# Nanobody design against a phage XkdN-like protein

Target, the phage XkdN-like protein from Eubacteriales: MEENRLPYETLKIGDTEYKLKISASSAIEIEKKTGKSLVAGMADFDKLETVTLYLWGALNRFQANIDVRKAQEIYDDYIDAGGDLSDMAEILFKTLTVSGFFKRQQAEKLLALAEKAESGAVQES

Starting nanobody (numbered sequentially, with no antibody scheme): DVQLQASGGGSVQAGGSLRLSCVASQNIGLLFWIGWYRQVPGSQRERVALILYSTIIYAGSVEGRFTISRDNAKNSIYLQMNNLKPEDSAVYYCRAFKRRTYWGQGTQVTVSS

Predicted structure:
Amino acid sequence: MEENRLPYETLKIGDTEYKLKISASSAIEIEKKTGKSLVAGMADFDKLETVTLYLWGALNRFQANIDVRKAQEIYDDYIDAGGDLSDMAEILFKTLTVSGFFKRQQAEKLLALAEKAESGAVQES
Amino acid sequence: DVQLQASGGGSVQAGGSLRLSCVASQNIGLLFWIGWYRQVPGSQRERVALILYSTIIYAGSVEGRFTISRDNAKNSIYLQMNNLKPEDSAVYYCRAFKRRTYWGQGTQVTVSS
Repeated sequence: MEENRLPYETLKIGDTEYKLKISASSAIEIEKKTGKSLVAGMADFDKLETVTLYLWGALNRFQANIDVRKAQEIYDDYIDAGGDLSDMAEILFKTLTVSGFFKRQQAEKLLALAEKAESGAVQES
Repeated sequence: DVQLQASGGGSVQAGGSLRLSCVASQNIGLLFWIGWYRQVPGSQRERVALILYSTIIYAGSVEGRFTISRDNAKNSIYLQMNNLKPEDSAVYYCRAFKRRTYWGQGTQVTVSS
């Protein structure tokens, strides 16, 4: 069996290992469901609906017939194995990067847009 | 919601080092991004260094001299500032984003010739 030849991220749960990569078609579905660009939606990785939707898109490139319900079950397995939401968010971020949807230069542009959108609402708190 | 407490500023001679700390009141692993900005009187705040998940971005003027790091268990980020120059003198601010922006209090860094 050949070693992995495609760039992808890995999700390990106990002895089980999943290959993670987001295809263009999955990215489009995620964008439609969130109403946000794939990269902008990372701001919602503190929400389970967003995280498991991205996990669905990350799983279905290499694992056939994954629906969102199965992705949610895999998330549950990850939690049962000692993972947490922030660990999963980091894995999904790395998946976006290896899938070609995120580069360092885009971070500055995303931050500038987010700052402009909030410039009139800055408050002491 | 998110409180940020910055510390570690002070006065040093050129070539010296300082380490800034920022403690967040919430899990920094769930913040979209967090980092350091600085401001000289009369100028806009400028980005110095930030962490966007595992991606680290530095301003060109500090690259190679400053190192940002984080400790998720302590909800903290750090800015190690080496080979400091007079032009690094500024008030340094911790900033985080989680659907909106949160700022910490400033901490003064003064670098003398």

All structures and binding effects described here are computed, and none has been measured.

## Round 1: G29E + Y53V + R100K

With G29E + Y53V + R100K, the design scores far below the starting nanobody, which remains the reference. The variant cannot be placed reliably on the target. In the reference, Y53 of CDR2 lies against target F45, A89, E90 and F93, while binder G29 and R100 only graze the surface. Losing the large ring is a plausible cause, but the three swaps cannot be separated.

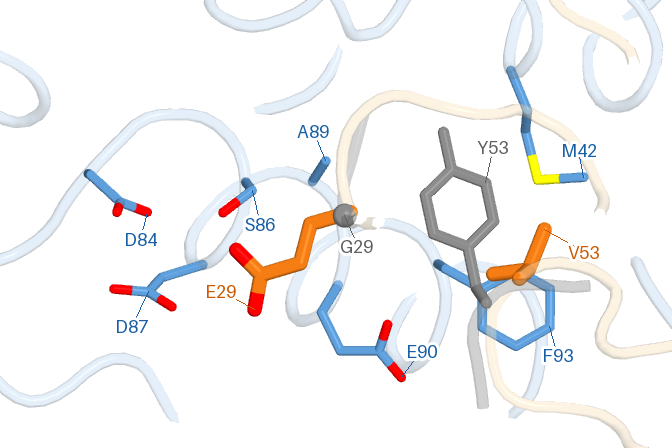
Y53V and G29E overlaid on the earlier pose near target S86, A89, E90 and F93, with old side chains gray, new ones orange and target residues blue. Here and below, any dashes link polar atoms that lie close in one sampled model; the description keeps to bonds found in a majority of the models.

## Round 2: T55G + I57V

Predicted affinity decreases sharply with T55G + I57V, and the pair is dropped. No dependable binding pose emerges. In CDR2, T55 rests on target F93 and F102, and I57 on target A107 and E108. Both swaps remove side-chain bulk, and glycine also loosens the backbone, so either could leave the loop poorly supported.

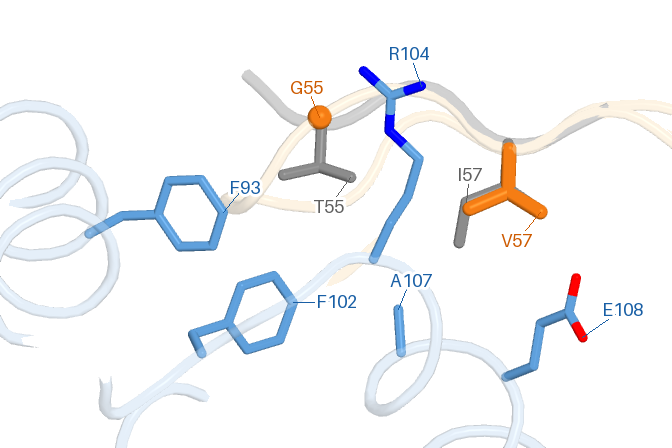
I57V and T55G overlaid on the earlier pose, with target F93, F102, A107 and E108.

## Round 3: F32Y

The F32Y variant is predicted to bind more weakly and is set aside. F32 in CDR1 sits against target M42, A43 and L110, whereas the tyrosine holds no consistent contact. Only a hydroxyl has been added, which suggests that this nonpolar patch offers it neither room nor a hydrogen-bond partner.

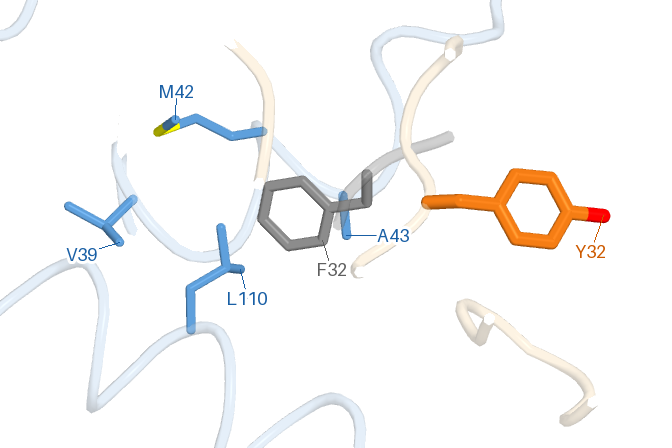
F32Y beside target V39, M42, A43 and L110.

## Round 4: I57D

I57D makes the modelled interaction much weaker, so the reference stands. The model finds no convincing placement for the variant. The binder's isoleucine lies on target A107 and E108, and an aspartate would probably both give up that packing and repel the glutamate.

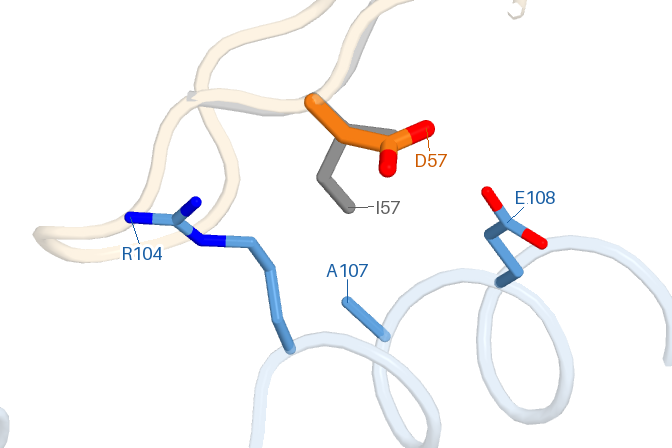
I57D overlaid on the earlier pose, near target R104, A107 and E108.

## Round 5: I57R + R99K

The pair I57R + R99K scores far below the reference and is discarded. Again the pose is unresolved. Binder I57 loses its compact nonpolar side chain, while CDR3 loses R99, which forms salt bridges with target D44 and D46 despite the nearby positive charge of target K47. Lysine keeps the charge but offers fewer hydrogen-bonding options. Either swap could be responsible.

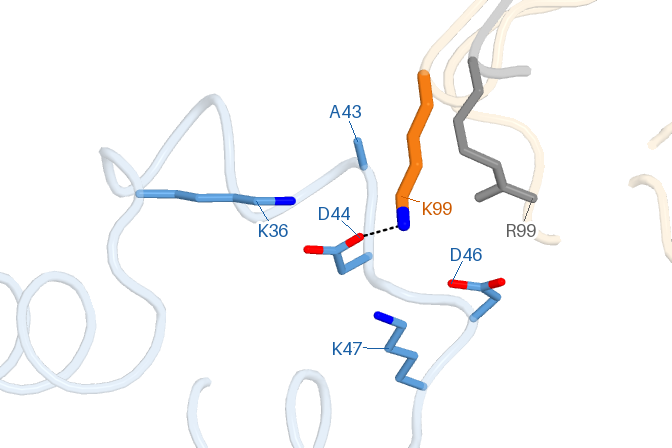
R99K with target D44, D46 and K47.

## Round 6: F97Y

Predicted affinity increases with F97Y, and this design becomes the reference. In CDR3, F97 lay against target A114 and E118, but the tyrosine shows no persistent contact here. Binder Y53 also loses touch with target A89 and E90. The contacts do not explain the gain, although a hydroxyl may suit a partly exposed position.

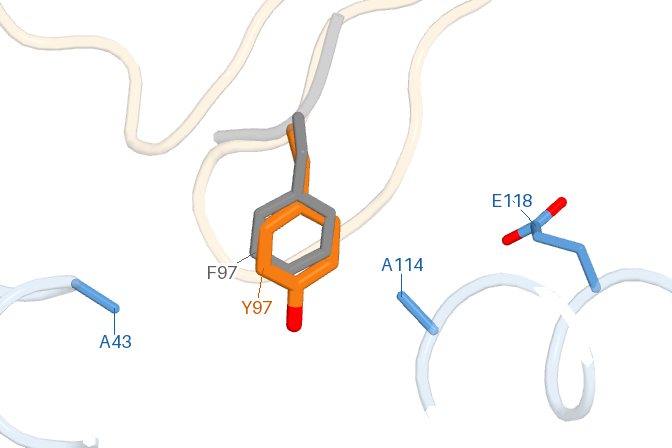
F97Y near target A43, A114 and E118.

## Round 7: W33V

The modelled interface deteriorates with W33V, which is not kept. Valine at this CDR1 position still reaches target L111, as tryptophan did, but has much less surface to bury. Binder R95 gains a salt bridge to target E115, while binder S54 loses both hydrogen bonds to target E90. The large ring may help hold the neighboring loop in position.

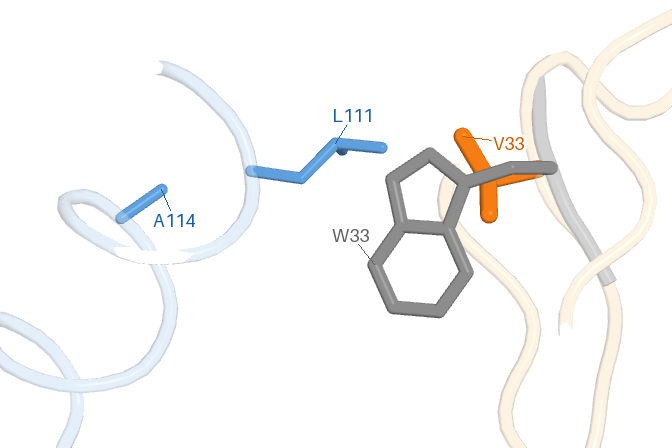
W33V beside target L111 and A114.

## Round 8: I57D

Tried on the F97Y background, I57D scores below the reference and is dropped again. This time the aspartate can be located, close to the like charge of target E108. The binder repositions, losing the salt bridge from its R47 to target E115 and the contact from its L52 to target F102. Renewed contacts at binder Y53 and R95 apparently cannot offset these losses and the likely repulsion.

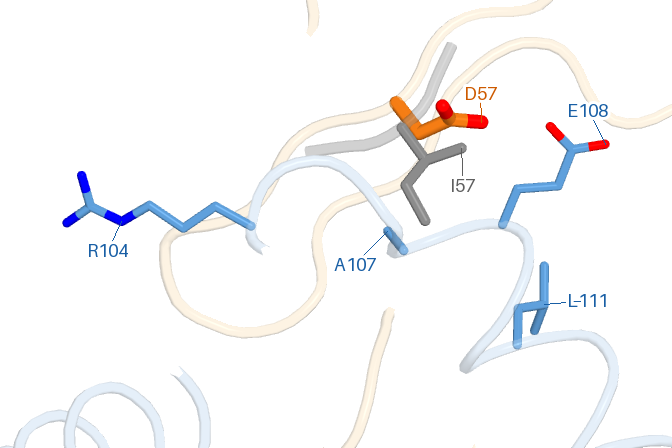
I57D among target R104, A107, E108 and L111.

## Round 9: W33Y

With W33Y, the nanobody is predicted to bind more weakly, so tryptophan stays. Tyrosine keeps the contact with target L111, and binder Y53 and R95 pick up target A89 and E115, respectively. These contacts do not account for the decline. Taken with the valine result, it suggests that the site needs tryptophan's size and shape, beyond simply an aromatic ring.

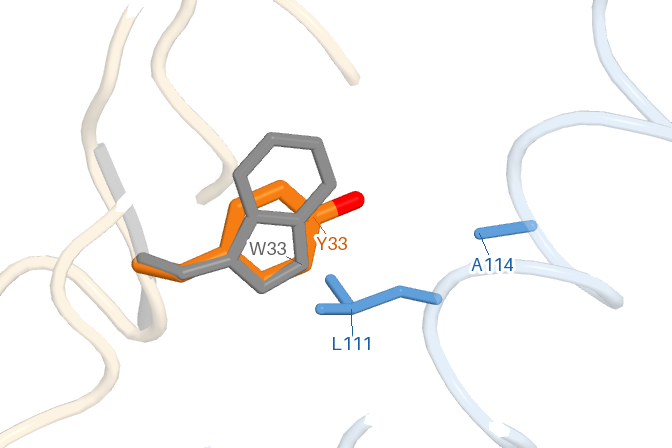
W33Y next to target L111 and A114.

## Round 10: L50N + T55H + R95Y

The modelled interface improves with L50N + T55H + R95Y, and all three swaps enter the reference. In CDR2, H55 settles against target F102 and A107, where threonine had only brushed F93 and F102. Binder N50 keeps leucine's contact with target L111, and Y95 in CDR3 is peripheral, as the arginine had become. Binder W33 now also reaches target A107 and L110, and Y53 regains target A89. Fuller packing may explain the gain, but no single swap can take the credit.

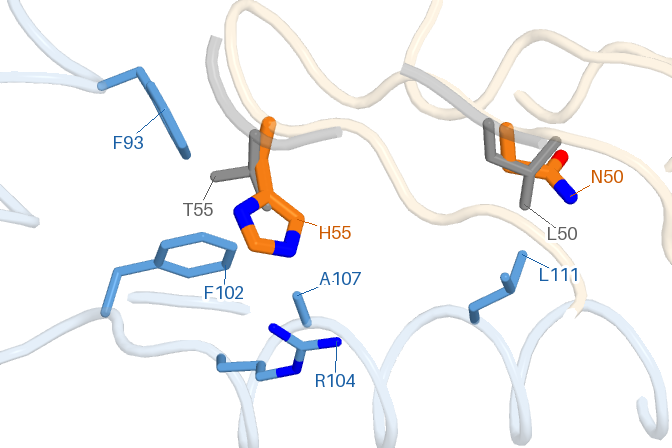
T55H and L50N with target F93, F102, A107 and L111.

## Round 11: T101P

T101P leaves predicted affinity essentially unchanged, and the reference keeps threonine. That CDR3 residue only skims target A114, A117, E118 and G120, while proline rests on A117. One small contact at the rim of the interface seems to count for little.

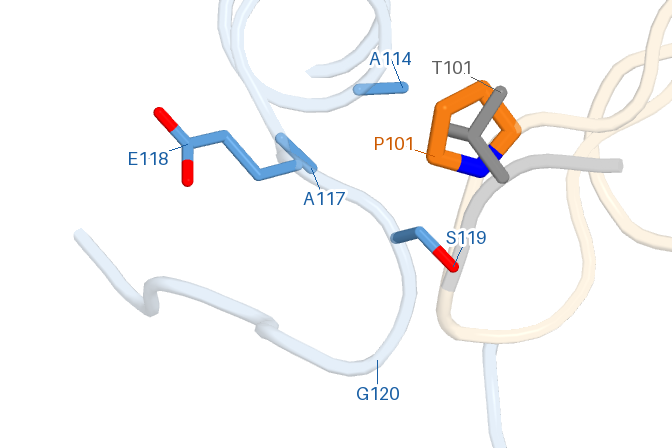
T101P near target A114, A117, E118 and G120.

## Round 12: G29H + Y97I + K98N

The modelled interaction gets much weaker with G29H + Y97I + K98N, and none is retained. H29 in CDR1 adds a hydrogen bond to target S86, and binder I97 touches target A114, as Y97 does in the current reference. However, N98 in CDR3 gives up lysine's salt bridge to target D46. Binder R47 also loses a salt bridge to target E108, and Y53 leaves target F45. The lost charge pairs are plausible causes, though no swap is isolated.

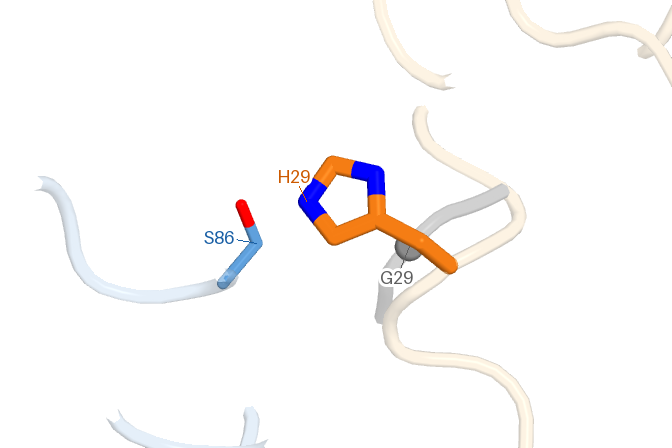
G29H beside target S86.

## Round 13: Y97F + T101I

Combining Y97F + T101I sends the design far below the reference, which is unchanged. The variant has no trustworthy pose. Binder Y97 had rested on target A114, with T101 loosely beside target E118. The first swap reverses round 6 and the second puts a nonpolar group near a charged rim, so both may contribute.

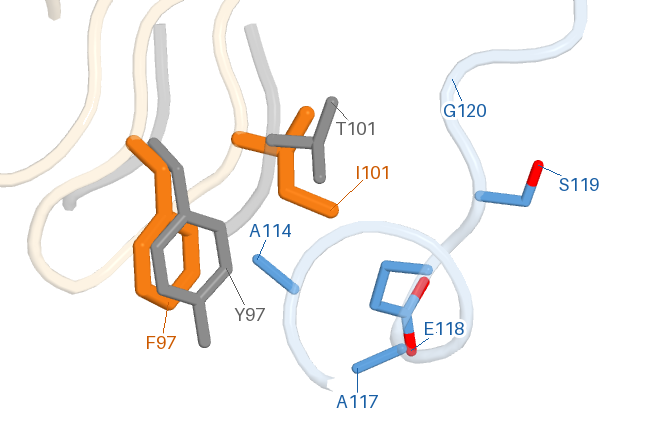
T101I and Y97F overlaid on the earlier pose, with target A114, A117 and E118.

## Round 14: W33T

Predicted affinity decreases steeply with W33T, and the swap is rejected. Binder W33 now spans target A107, L110 and L111, of which threonine keeps only L111. Binder L52 picks up target A107 and L111, while Y53 trades target A89 and E90 for M42. This rearrangement evidently cannot replace the broad ring, in line with the valine and tyrosine results.

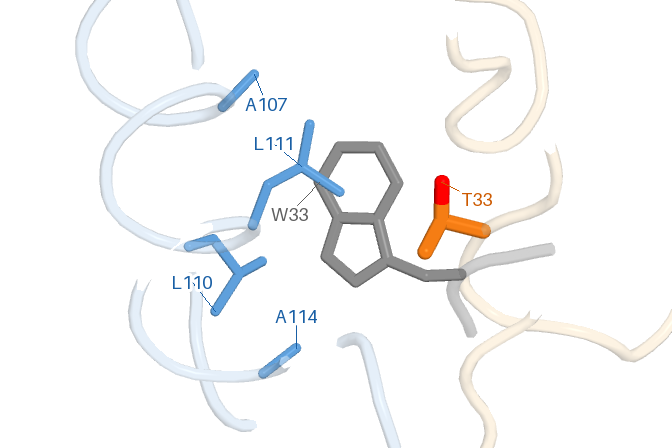
W33T facing target A107, L110, L111 and A114.

## Round 15: I57L + Y97K

The I57L + Y97K variant is predicted to bind far more weakly and is not carried forward. Locally it looks reasonable: binder L57 adds target R104 to isoleucine's contacts, and K97 keeps target A114 while forming a salt bridge with E118. Yet the binder sits differently. Its L30 moves from target D46 to E90, its L31 meets target F45 and D46, and its F32 leaves target M42 and A43. The contacts offer no clear explanation, and a new salt bridge is clearly no guarantee of a gain.

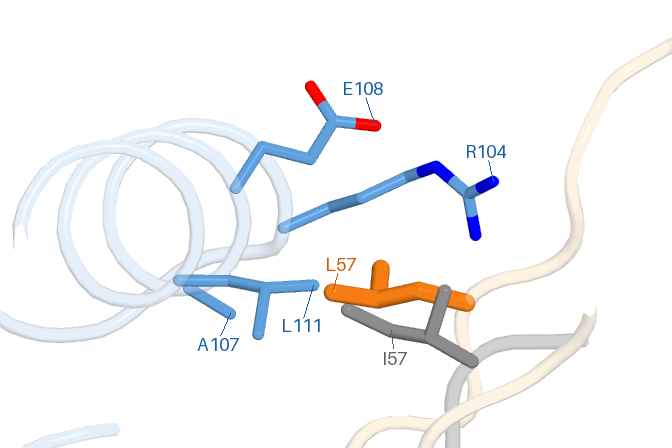
I57L with target R104, A107, E108 and L111.

## Round 16: L52V

L52V scores above the reference and takes its place. Leucine at this CDR2 position touched target F102, whereas the shorter valine lies against target A107 and L111. The binder changes its seating, with the same CDR1 contact changes noted in round 15, so those alone cannot explain either outcome. Valine may let CDR2 fit more snugly against the target helix.

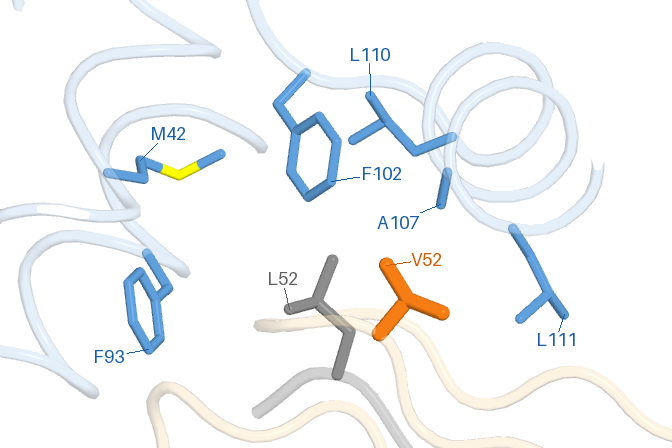
L52V among target F93, F102, A107, L110 and L111.

## Round 17: L31V + T101S

With L31V + T101S, the nanobody is predicted to bind more tightly, and both swaps join the reference. In CDR1, V31 gives up leucine's contacts with target A43, F45, D46 and F93. Its neighbor F32 now reaches target F45 and A89, and binder L30 exchanges target E90 for L85. In CDR3, S101 keeps threonine's contact with target E118 and adds a hydrogen bond, while Y95 loses target L111. The gain could come from room made for F32, from the new bond, or from both.

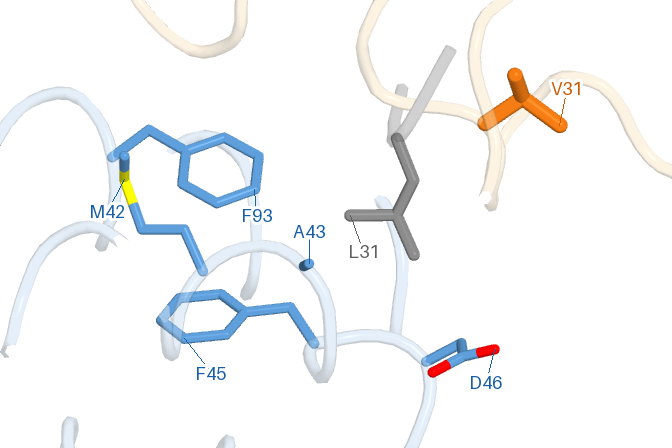
L31V near target M42, A43, F45, D46 and F93.

## Round 18: Y53Q + I57T

The modelled interface deteriorates badly with Y53Q + I57T, leaving the reference in place. No credible pose is found. Binder Y53 had been nestled among target M42, F93 and F102, and I57 lay across target A107, E108 and L111. Both swaps put smaller, polar side chains on largely nonpolar surfaces, so either or both may undermine CDR2.

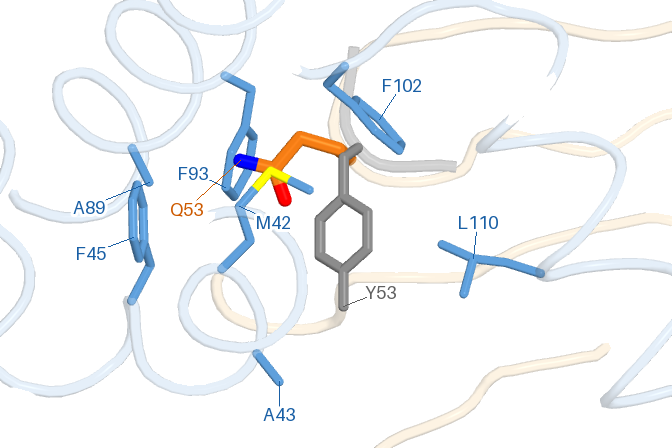
Y53Q overlaid on the earlier pose, with target M42, F45, F93 and F102.

## The resulting design

The best design is the reference from round 17, carrying L31V + L50N + L52V + T55H + R95Y + F97Y + T101S. It scores far above the starting nanobody, and its interface is predicted with confidence.

Its sequence: DVQLQASGGGSVQAGGSLRLSCVASQNIGLVFWIGWYRQVPGSQRERVANIVYSHIIYAGSVEGRFTISRDNAKNSIYLQMNNLKPEDSAVYYCYAYKRRSYWGQGTQVTVSS

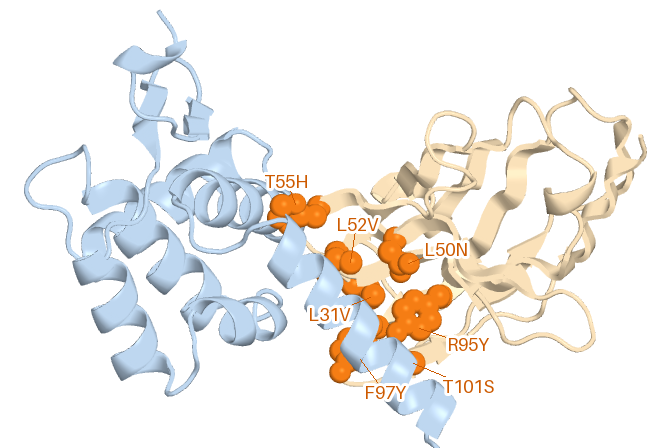
The whole final complex, with the target pale blue, the binder pale orange and side chains that differ from the start as orange spheres.

## What this target wants from a binder

The predictions favor a core of aromatic and branched nonpolar side chains. Binder W33 covers target L110, L111 and A114, and every replacement tried lowers predicted affinity. Binder F32 meets target F45, A89 and F93, while Y53 sits among target M42, F93 and F102. Along the helix bearing target A107 and L111, the models prefer valine to leucine at binder position 52 and retain isoleucine at 57.

Polar groups are favored around that core. Binder H55 lies along target F102 to R104 and hydrogen-bonds to the F102 backbone, and binder S54 bonds to target T97. Binder K98 and R99 pair with target D46, framework Y37 and R47 engage target E115, and binder S101 and W103 bond to target E118. Tyrosine is preferred to phenylalanine at binder position 97, for reasons the contacts leave open.

The predictions argue against shrinking binder W33, adding a hydroxyl to F32 in the starting pose, or placing an acid at position 57 beside target E108. Replacing binder Y53 or K98 also looks risky, though those swaps were tried only in combination. Extra contacts alone do not ensure tighter predicted binding, and a smaller side chain can be favored where it seems to let its neighbors fit.